The target is a CYTH domain-containing protein from Bacillota.

Target sequence: MEIERKFIVSDPPKDLDSYPHSEIEQGYLCMEPVIRIRRLDHEYILTYKSKGLMKRAEHEFPLTKQAYEHLKEKIDGILIYKTRYQIPTSDSLVIELDVFHDDHEGLMMAEVEFPSEEAALDYEGPDWFEDEVTLDPRYQNNNLANR

Starting minibinder sequence: MAILRRLIRKLRRAIDKRRGRRYIISIITRVARYYLFYGDQDNPEEAKYYDALMRIQDRLNRSKKDYISKETVDEIVRIAERLEDAIERDERQ

Backbone model:
Amino acid sequence: MEIERKFIVSDPPKDLDSYPHSEIEQGYLCMEPVIRIRRLDHEYILTYKSKGLMKRAEHEFPLTKQAYEHLKEKIDGILIYKTRYQIPTSDSLVIELDVFHDDHEGLMMAEVEFPSEEAALDYEGPDWFEDEVTLDPRYQNNNLANR
Amino acid sequence: MAILRRLIRKLRRAIDKRRGRRYIISIITRVARYYLFYGDQDNPEEAKYYDALMRIQDRLNRSKKDYISKETVDEIVRIAERLEDAIERDERQ
Repeated sequence: MEIERKFIVSDPPKDLDSYPHSEIEQGYLCMEPVIRIRRLDHEYILTYKSKGLMKRAEHEFPLTKQAYEHLKEKIDGILIYKTRYQIPTSDSLVIELDVFHDDHEGLMMAEVEFPSEEAALDYEGPDWFEDEVTLDPRYQNNNLANR
Repeated sequence: MAILRRLIRKLRRAIDKRRGRRYIISIITRVARYYLFYGDQDNPEEAKYYDALMRIQDRLNRSKKDYISKETVDEIVRIAERLEDAIERDERQ
């Protein structure tokens, strides 16, 4: 089960390239339930996420490159391109800062995953987190990947 | 319940601490998350209060003004308290 919160960012920490980061290409075969394919650097991943905003079953399966490229021809909507930076915090949480490219150039979003709903409900992020968009439809996958 | 009471207390204190729009939106989101995780989505009373909170959140997202009136904060507190009470009534079996 995935427990996460999301925030808009406009002025992230300096020197982002000093943090671990990955290049992500992704597309959606189905928006709800989510069926997503993703290239994460050199890994290719199929993800299922059940319906809902909060209590979602999530399953991941590896793909070969050939399978990924074939499925990419079948996506619904657009491909999303982003660089994901991993910024550790003092609470042993990791902030995933997504810097979007191409169709969403200029958008930056921070995601934080939590070990429990209680931890998520108690968390207050750093000052550079702006509007929380966890429950904002404009920033959900179907809207970001929509044509 | 202790988490939801803590969130409501944060709302009550927001005027005195001169908290702005982003802080209030974050708390509304966390109260809504509490409902989505612990509440009963088939209960029309709980759903009514959740819907009211989400309408206020949407209004605040559109407004871009940094400060929020005492009247608006009081309304949010009232709705959150009624949501808390409704969830507690469902849990008492």

All structures and outcomes here come from computer prediction, and none has been tested at the bench.

The first round makes the mutations Y38→R + M54→Y in the starting design, our initial baseline. Binder Y38, on helix 2, grazes target E117, E118 and L121, while binder M54, on helix 3, rests against target L135. The pair is predicted to bind much worse. The variant cannot be placed reliably on the target, so there are no new contacts to read. A rigid aromatic ring may fit beside L135 less easily than a flexible methionine, but the arginine could equally be responsible.

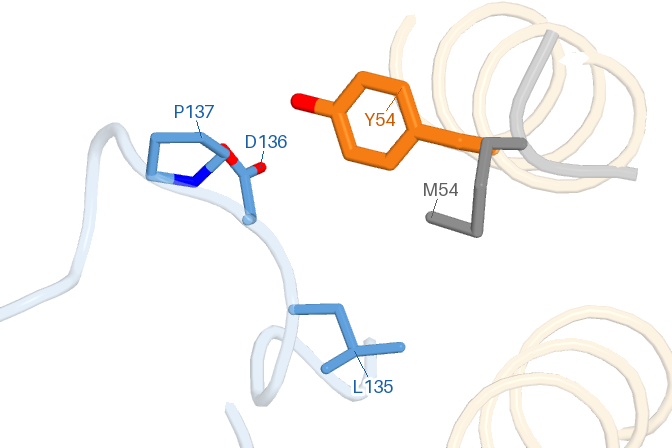
Binder M54→Y near target L135, D136 and P137, with the old side chain in gray, the new one in orange and target residues in blue. In every panel, a dashed line is a polar contact in that particular model; only those that persist from model to model count as bonds in the text.

Next comes I3→N + L36→Y. Binder I3, on helix 1, lies against target E118 and L121, and binder L36, on helix 2, meets target M54 and L135. This is expected to be a far weaker binder, and its position on the target is uncertain. Both mutations put polar groups where plain hydrocarbon had covered nonpolar surface, which is plausibly costly without a hydrogen-bond partner.

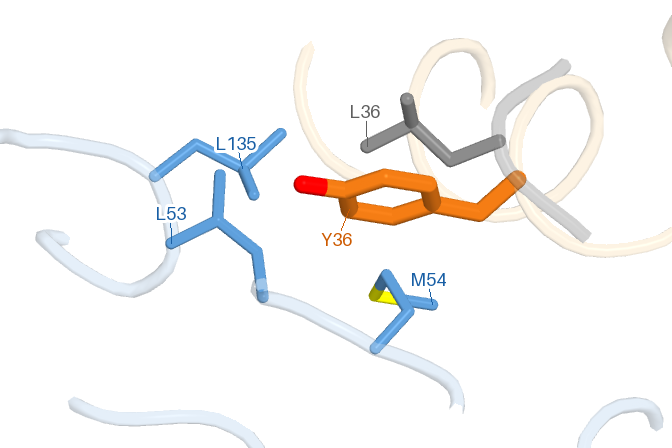
Binder L36→Y, overlaid on the baseline pose, with target L53, M54 and L135.

Round 3 replaces two helix 2 arginines, R21→M + R30→L. Binder R21 forms a salt bridge with target D131. Binder R30 pairs with target E124, hydrogen bonds to the backbone of L121 and lies along R5, despite their shared positive charge. The change is predicted to be strongly deleterious, and no dependable binding mode emerges. Neither replacement can make those polar bonds, and any relief from repulsion by target R5 seems too little to compensate.

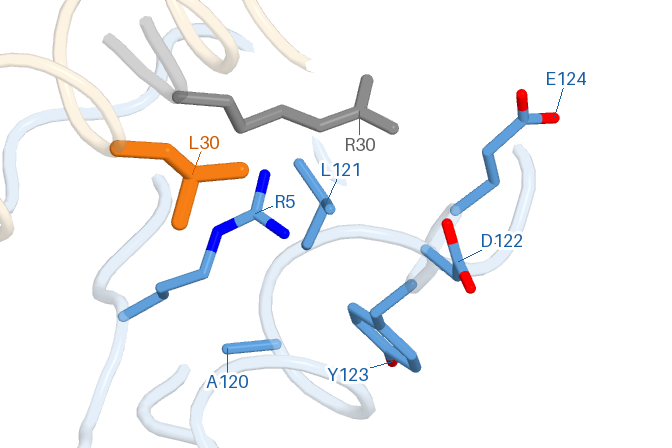
Binder R30→L among target R5, L121, Y123 and E124.

Round 4 is R30→K + R33→E. Binder R30 holds target E124 and the L121 backbone, while its helix 2 neighbor R33 bridges to target E117, hydrogen bonds to the E4 backbone and leans on R5 and M54. The variant is inferior by the score, with an unresolved pose. Lysine keeps the charge but lacks arginine's reach and broad hydrogen-bonding head, and glutamate may be unwelcome near target E117. Their effects cannot be separated.

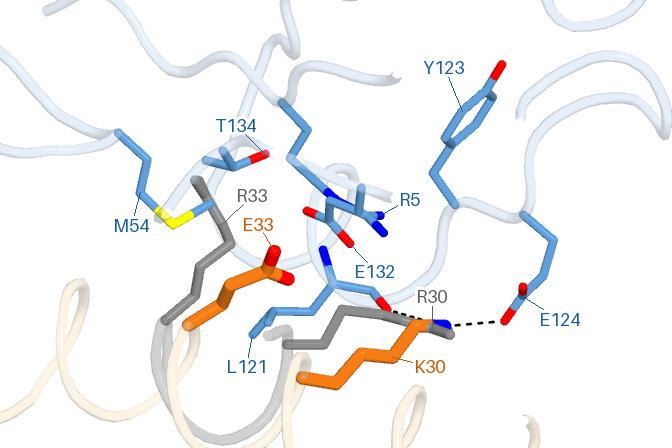
Binder R30→K and R33→E with target R5, M54, L121, E124 and E132.

In round 5 the mutations are K10→H + Q57→H. Binder K10 reaches from helix 1 to form a salt bridge with target E124, and binder Q57, on helix 3, just brushes target L135. These are expected to hurt badly, and the docking becomes unreliable. Histidine is shorter than lysine and mostly uncharged at neutral pH, so losing the bridge is a reasonable suspect.

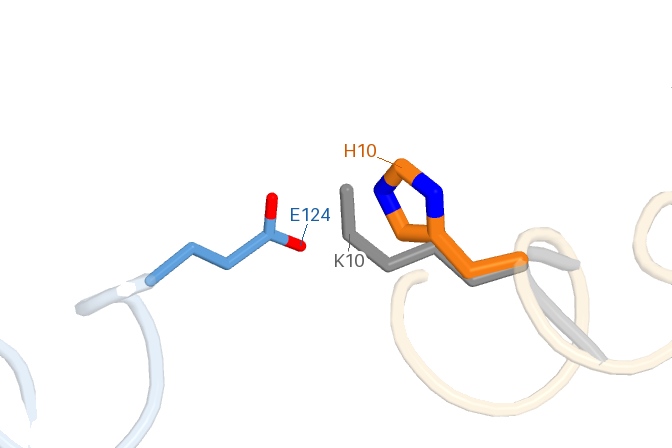
Binder K10→H, overlaid on the baseline pose, beside target E124.

Round 6 introduces two aromatics, I3→W + A32→Y. Binder I3 sits against target E118 and L121, and A32, on helix 2, makes only glancing contact with target L135. The result is predicted to bind far worse, with no trustworthy arrangement of the two chains. Either ring may be too big for its site, though no clash can be identified.

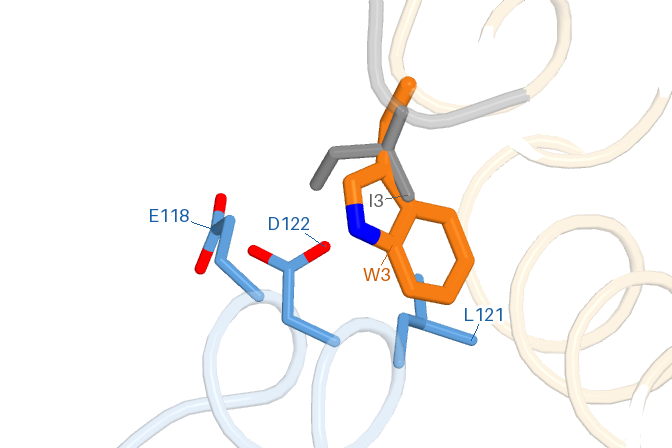
Binder I3→W, overlaid on the baseline pose, with target E118, L121 and D122.

Round 7 tries Y23→L + L36→M, both on helix 2. Binder Y23 skims target E124, and binder L36 covers target M54 and L135. By the score the variant is greatly inferior, and its placement is doubtful. Both positions stay hydrophobic, and the old contacts do not explain so large a drop.

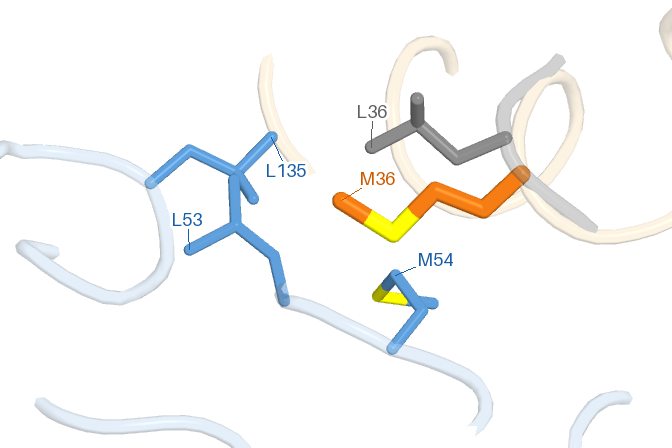
Binder L36→M, overlaid on the baseline pose, with target L53, M54 and L135.

Round 8 combines Y23→K + Q57→V, at binder positions that only lightly touch target E124 and L135, respectively. The combination is predicted to be highly deleterious, and again no clear pose is found. A lysine near a glutamate looks attractive on paper, but it brings no evident rescue. Valine's low helix propensity or some structural role for the tyrosine might matter, although the contacts offer no answer.

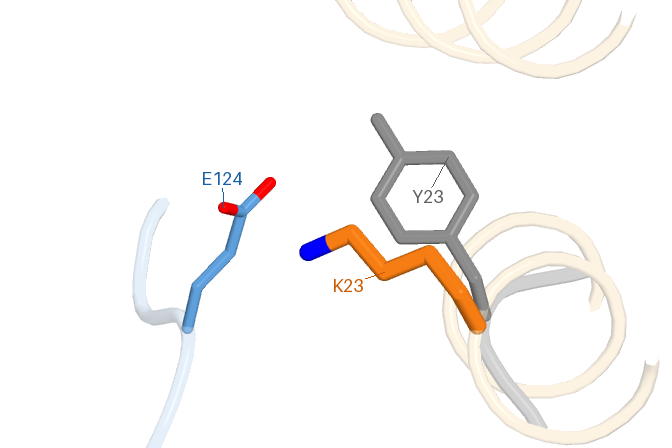
Binder Y23→K, overlaid on the baseline pose, beside target E124.

Round 9 changes adjacent residues of helix 1, R6→Y + L7→P. Binder R6 makes a salt bridge with target D122, and L7 sits at the fringe of target L121. A much weaker binder is expected, and the complex is poorly defined. Tyrosine cannot supply the charge, and proline, lacking a backbone NH, tends to break helices. Either could unsettle this end of the interface.

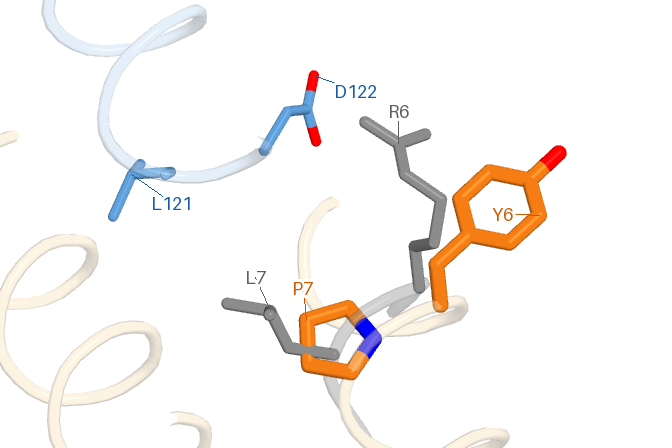
Binder R6→Y and L7→P, overlaid on the baseline pose, with target L121 and D122.

Round 10 brings S26→V + N61→M. Binder S26, on helix 2, hydrogen bonds to target R5 and E132, while N61, on helix 3, has marginal contact with target D131, D136 and R138. The pair is expected to hurt considerably and yields no credible docking. Valine puts a branched nonpolar group between charged residues that the serine hydroxyl had engaged, a possible cause, although the methionine is not tested alone.

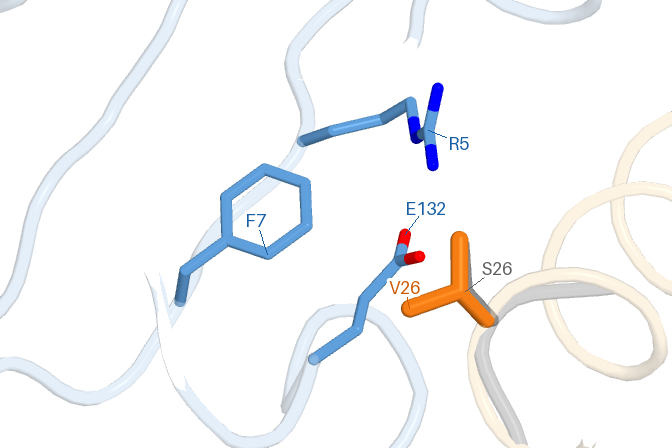
Binder S26→V, overlaid on the baseline pose, with target R5, F7 and E132.

Round 11 swaps two neighbors on helix 2, L36→F + F37→L. Binder L36 contacts target M54 and L135, and F37 lies against target K55 and E117. The swap is predicted to bind much worse and leaves the binding mode unsettled. Since the composition is unchanged, it probably matters which position holds the ring and which the smaller, branched side chain.

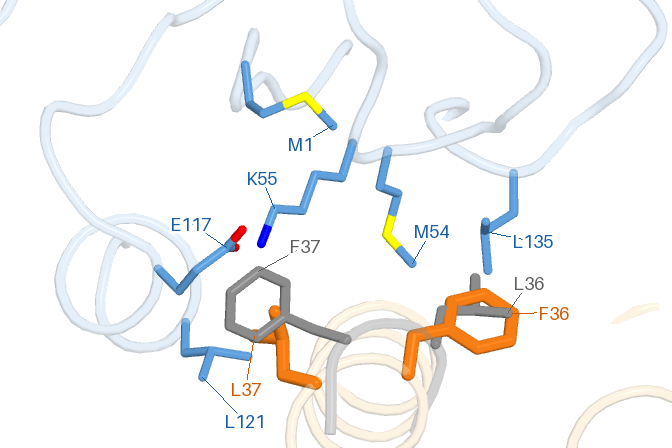
Binder L36→F and F37→L with target M54, K55, E117, L121 and L135.

Round 12 is R9→Q + N61→L. Binder R9, on helix 1, has no persistent contact with the target, and N61 lightly touches target D131, D136 and R138. This variant is predicted to bind far better and becomes the baseline. Q9 stays clear of the target, but L61 settles against target D131 and D136. Binder I25 now meets target E132 and binder T29 reaches T134, although binder R62 comes close to the like-charged target R138. Leucine favors helices and can cover the carbon atoms of acidic side chains, so it may help seat the binder along this loop. Still, Q9 could contribute indirectly, and round 10 shows that a hydrophobic residue at 61 is no guarantee.

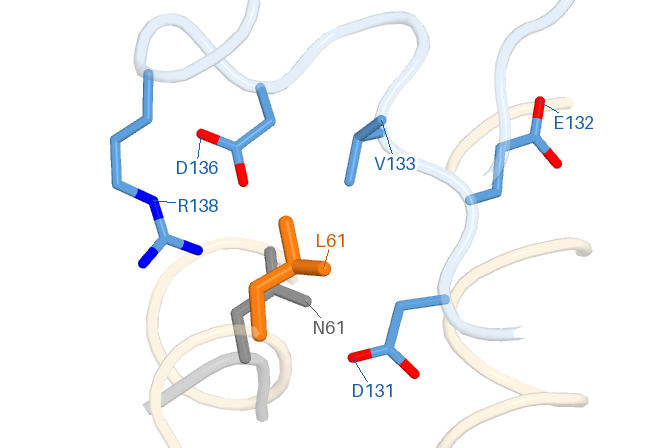
Binder N61→L beside target D131, E132, D136 and R138.

On that baseline, round 13 makes S26→K + R33→K. Binder S26 hydrogen bonds to target R5 and E132, and R33 engages target E4, R5, M54 and E117. The mutations are predicted to be severely deleterious, and the binder cannot be positioned with any certainty. A lysine may be too long for the serine's site, and both new charges would lie near target R5.

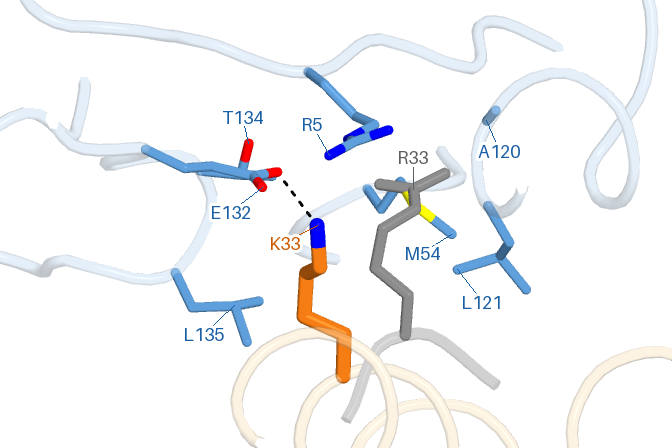
Binder R33→K with target R5, M54, L121, E132 and L135.

Round 14 pairs A32→L + L36→Y. Binder A32 grazes target L135, while L36 in this baseline touches target L53, M54 and L135. The variant is far inferior by the score. L32 does make contact with target L135, but Y36 keeps only target M54, and the binder's own M54 loses L135 as well. The tyrosine seems to disturb a closely fitted hydrophobic cluster, perhaps aggravated by the larger residue a turn away.

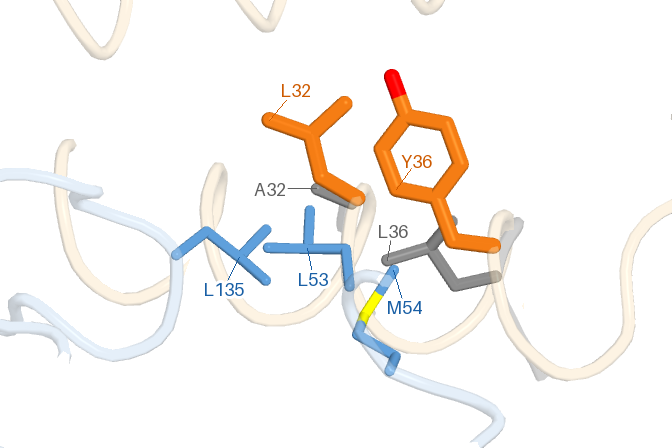
Binder A32→L and L36→Y with target L53, M54 and L135.

Round 15 trims two side chains, I3→V + Y50→L. Binder I3 contacts target E118 and L121, and Y50, on helix 3, brushes target L53. This is expected to be a weaker binder. V3 keeps L121 but no longer reaches E118, L50 has no lasting target contact, and binder I25 slips away from target E132. The likely cost is reduced coverage at the edges of the interface.

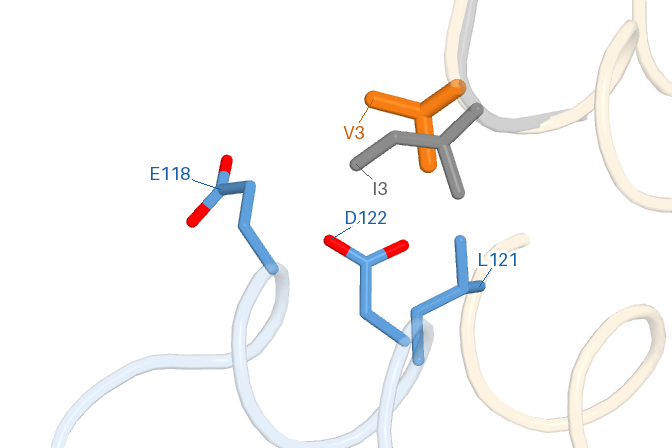
Binder I3→V with target E118, L121 and D122.

Round 16 takes R33→L + Y34→F, both on helix 2. Binder R33 has its salt bridge to target E117, its hydrogen bond to the E4 backbone and its contacts with R5 and M54, while Y34 rests on target L121. The pair is predicted to be beneficial and is carried forward as the baseline. L33 gives up the polar bonds but keeps target R5 and M54 and adds L135, and F34 stays on L121. Binder F37 shifts its packing from target K55 toward target I3 and L121, and binder S26 loses its hydrogen bond to R5 while closing in on E132. The center of the interface appears to prefer a continuous nonpolar surface, with no positive charge at 33 facing target R5. That fits the poor showing of the glutamate and lysine variants, though the gain cannot be divided between L33 and F34.

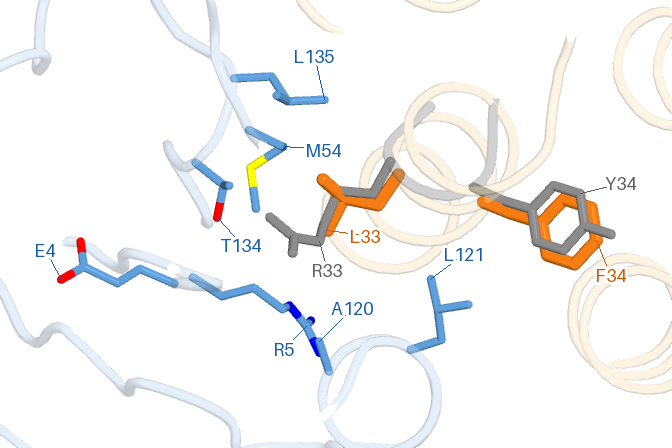
Binder R33→L and Y34→F with target R5, M54, L121 and L135.

Round 17 adds two glutamates, R13→E + Y38→E. Binder R13, on helix 1, makes no sustained target contact, and Y38 skirts target E117, E118 and L121. The change is predicted to be neutral, so the baseline stays. E13 remains away from the target, E38 sits near the like-charged target E117, and binder F37 loses target I3. Both sites are probably exposed enough for water to soften the change in charge.

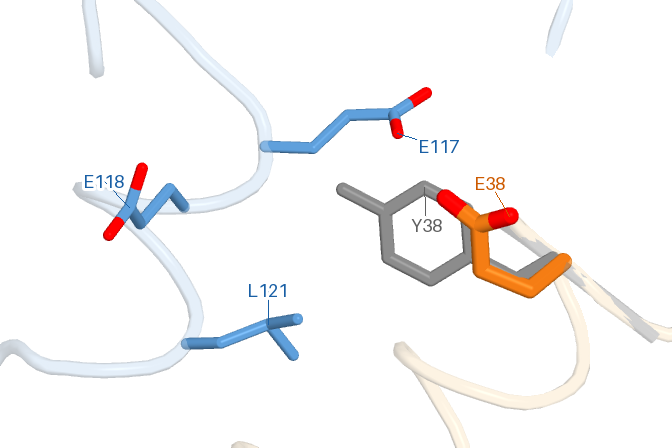
Binder Y38→E with target E117, E118 and L121.

Round 18 tests A32→L + A52→Q. Binder A32 is just within reach of target L135, and A52, on helix 3, has no regular target contact. The variant is about level by the score and is not kept. L32 gains contact with target L135 as binder T29 loses it, apparently an even trade, and Q52 stays out of the interface. This tolerance of L32 points to Y36 as the likelier problem in round 14, although the baselines differ.

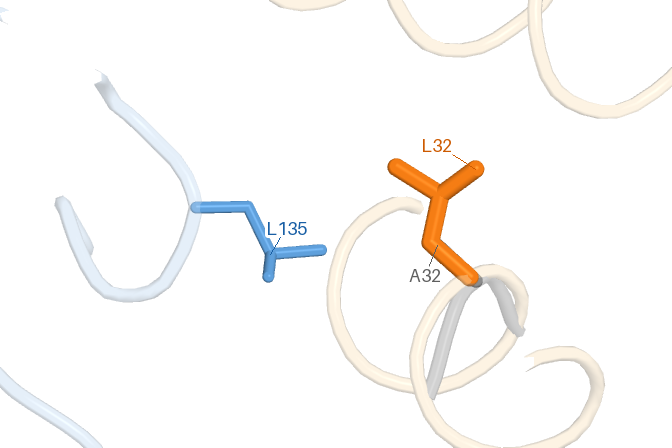
Binder A32→L beside target L135.

The best design is therefore the one from round 16, carrying R9→Q + R33→L + Y34→F + N61→L. It is predicted to bind far better than the start, with a confidently modelled interface.

Final sequence: MAILRRLIQKLRRAIDKRRGRRYIISIITRVALFYLFYGDQDNPEEAKYYDALMRIQDRLLRSKKDYISKETVDEIVRIAERLEDAIERDERQ

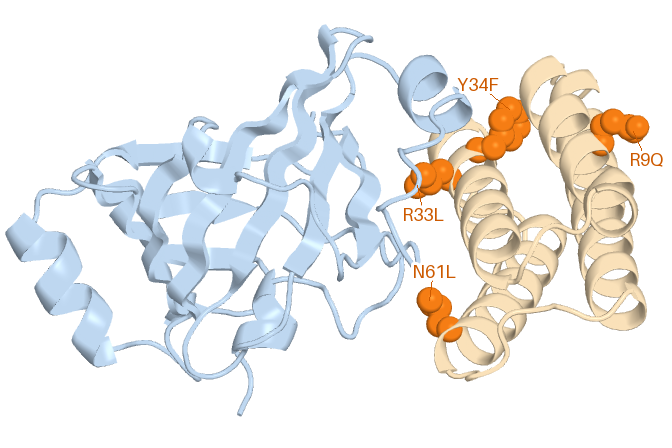
The final complex, with the target in pale blue, the binder in pale orange and the side chains that differ from the start as orange spheres.

The predictions favor a nonpolar core built mainly on helix 2. Binder T29, L33, L36 and M54 gather around target L135, with L33 and L36 also covering target M54, while binder I3, F34 and F37 cover target L121. Shape seems to count: the preferred set is leucine at 33 and 36, phenylalanine at 34 and 37, and isoleucine at 3. Along the acidic loop, binder I25 meets target E132, and a leucine at 61 lies against D131 and D136.

Around that core, the predictions favor long positive side chains facing the target's acids, with binder R6 at D122, K10 and R30 at E124, and R21 at D131, plus a small hydroxyl at 26 for E132. Binder positions 13, 32, 38 and 52 accept some substitutions without predicted gain. Since every mutation came with a partner, the cautions are provisional: avoid aromatics at 36, charge at 33, larger residues at 26, proline within helix 1 and the loss of those outer salt bridges.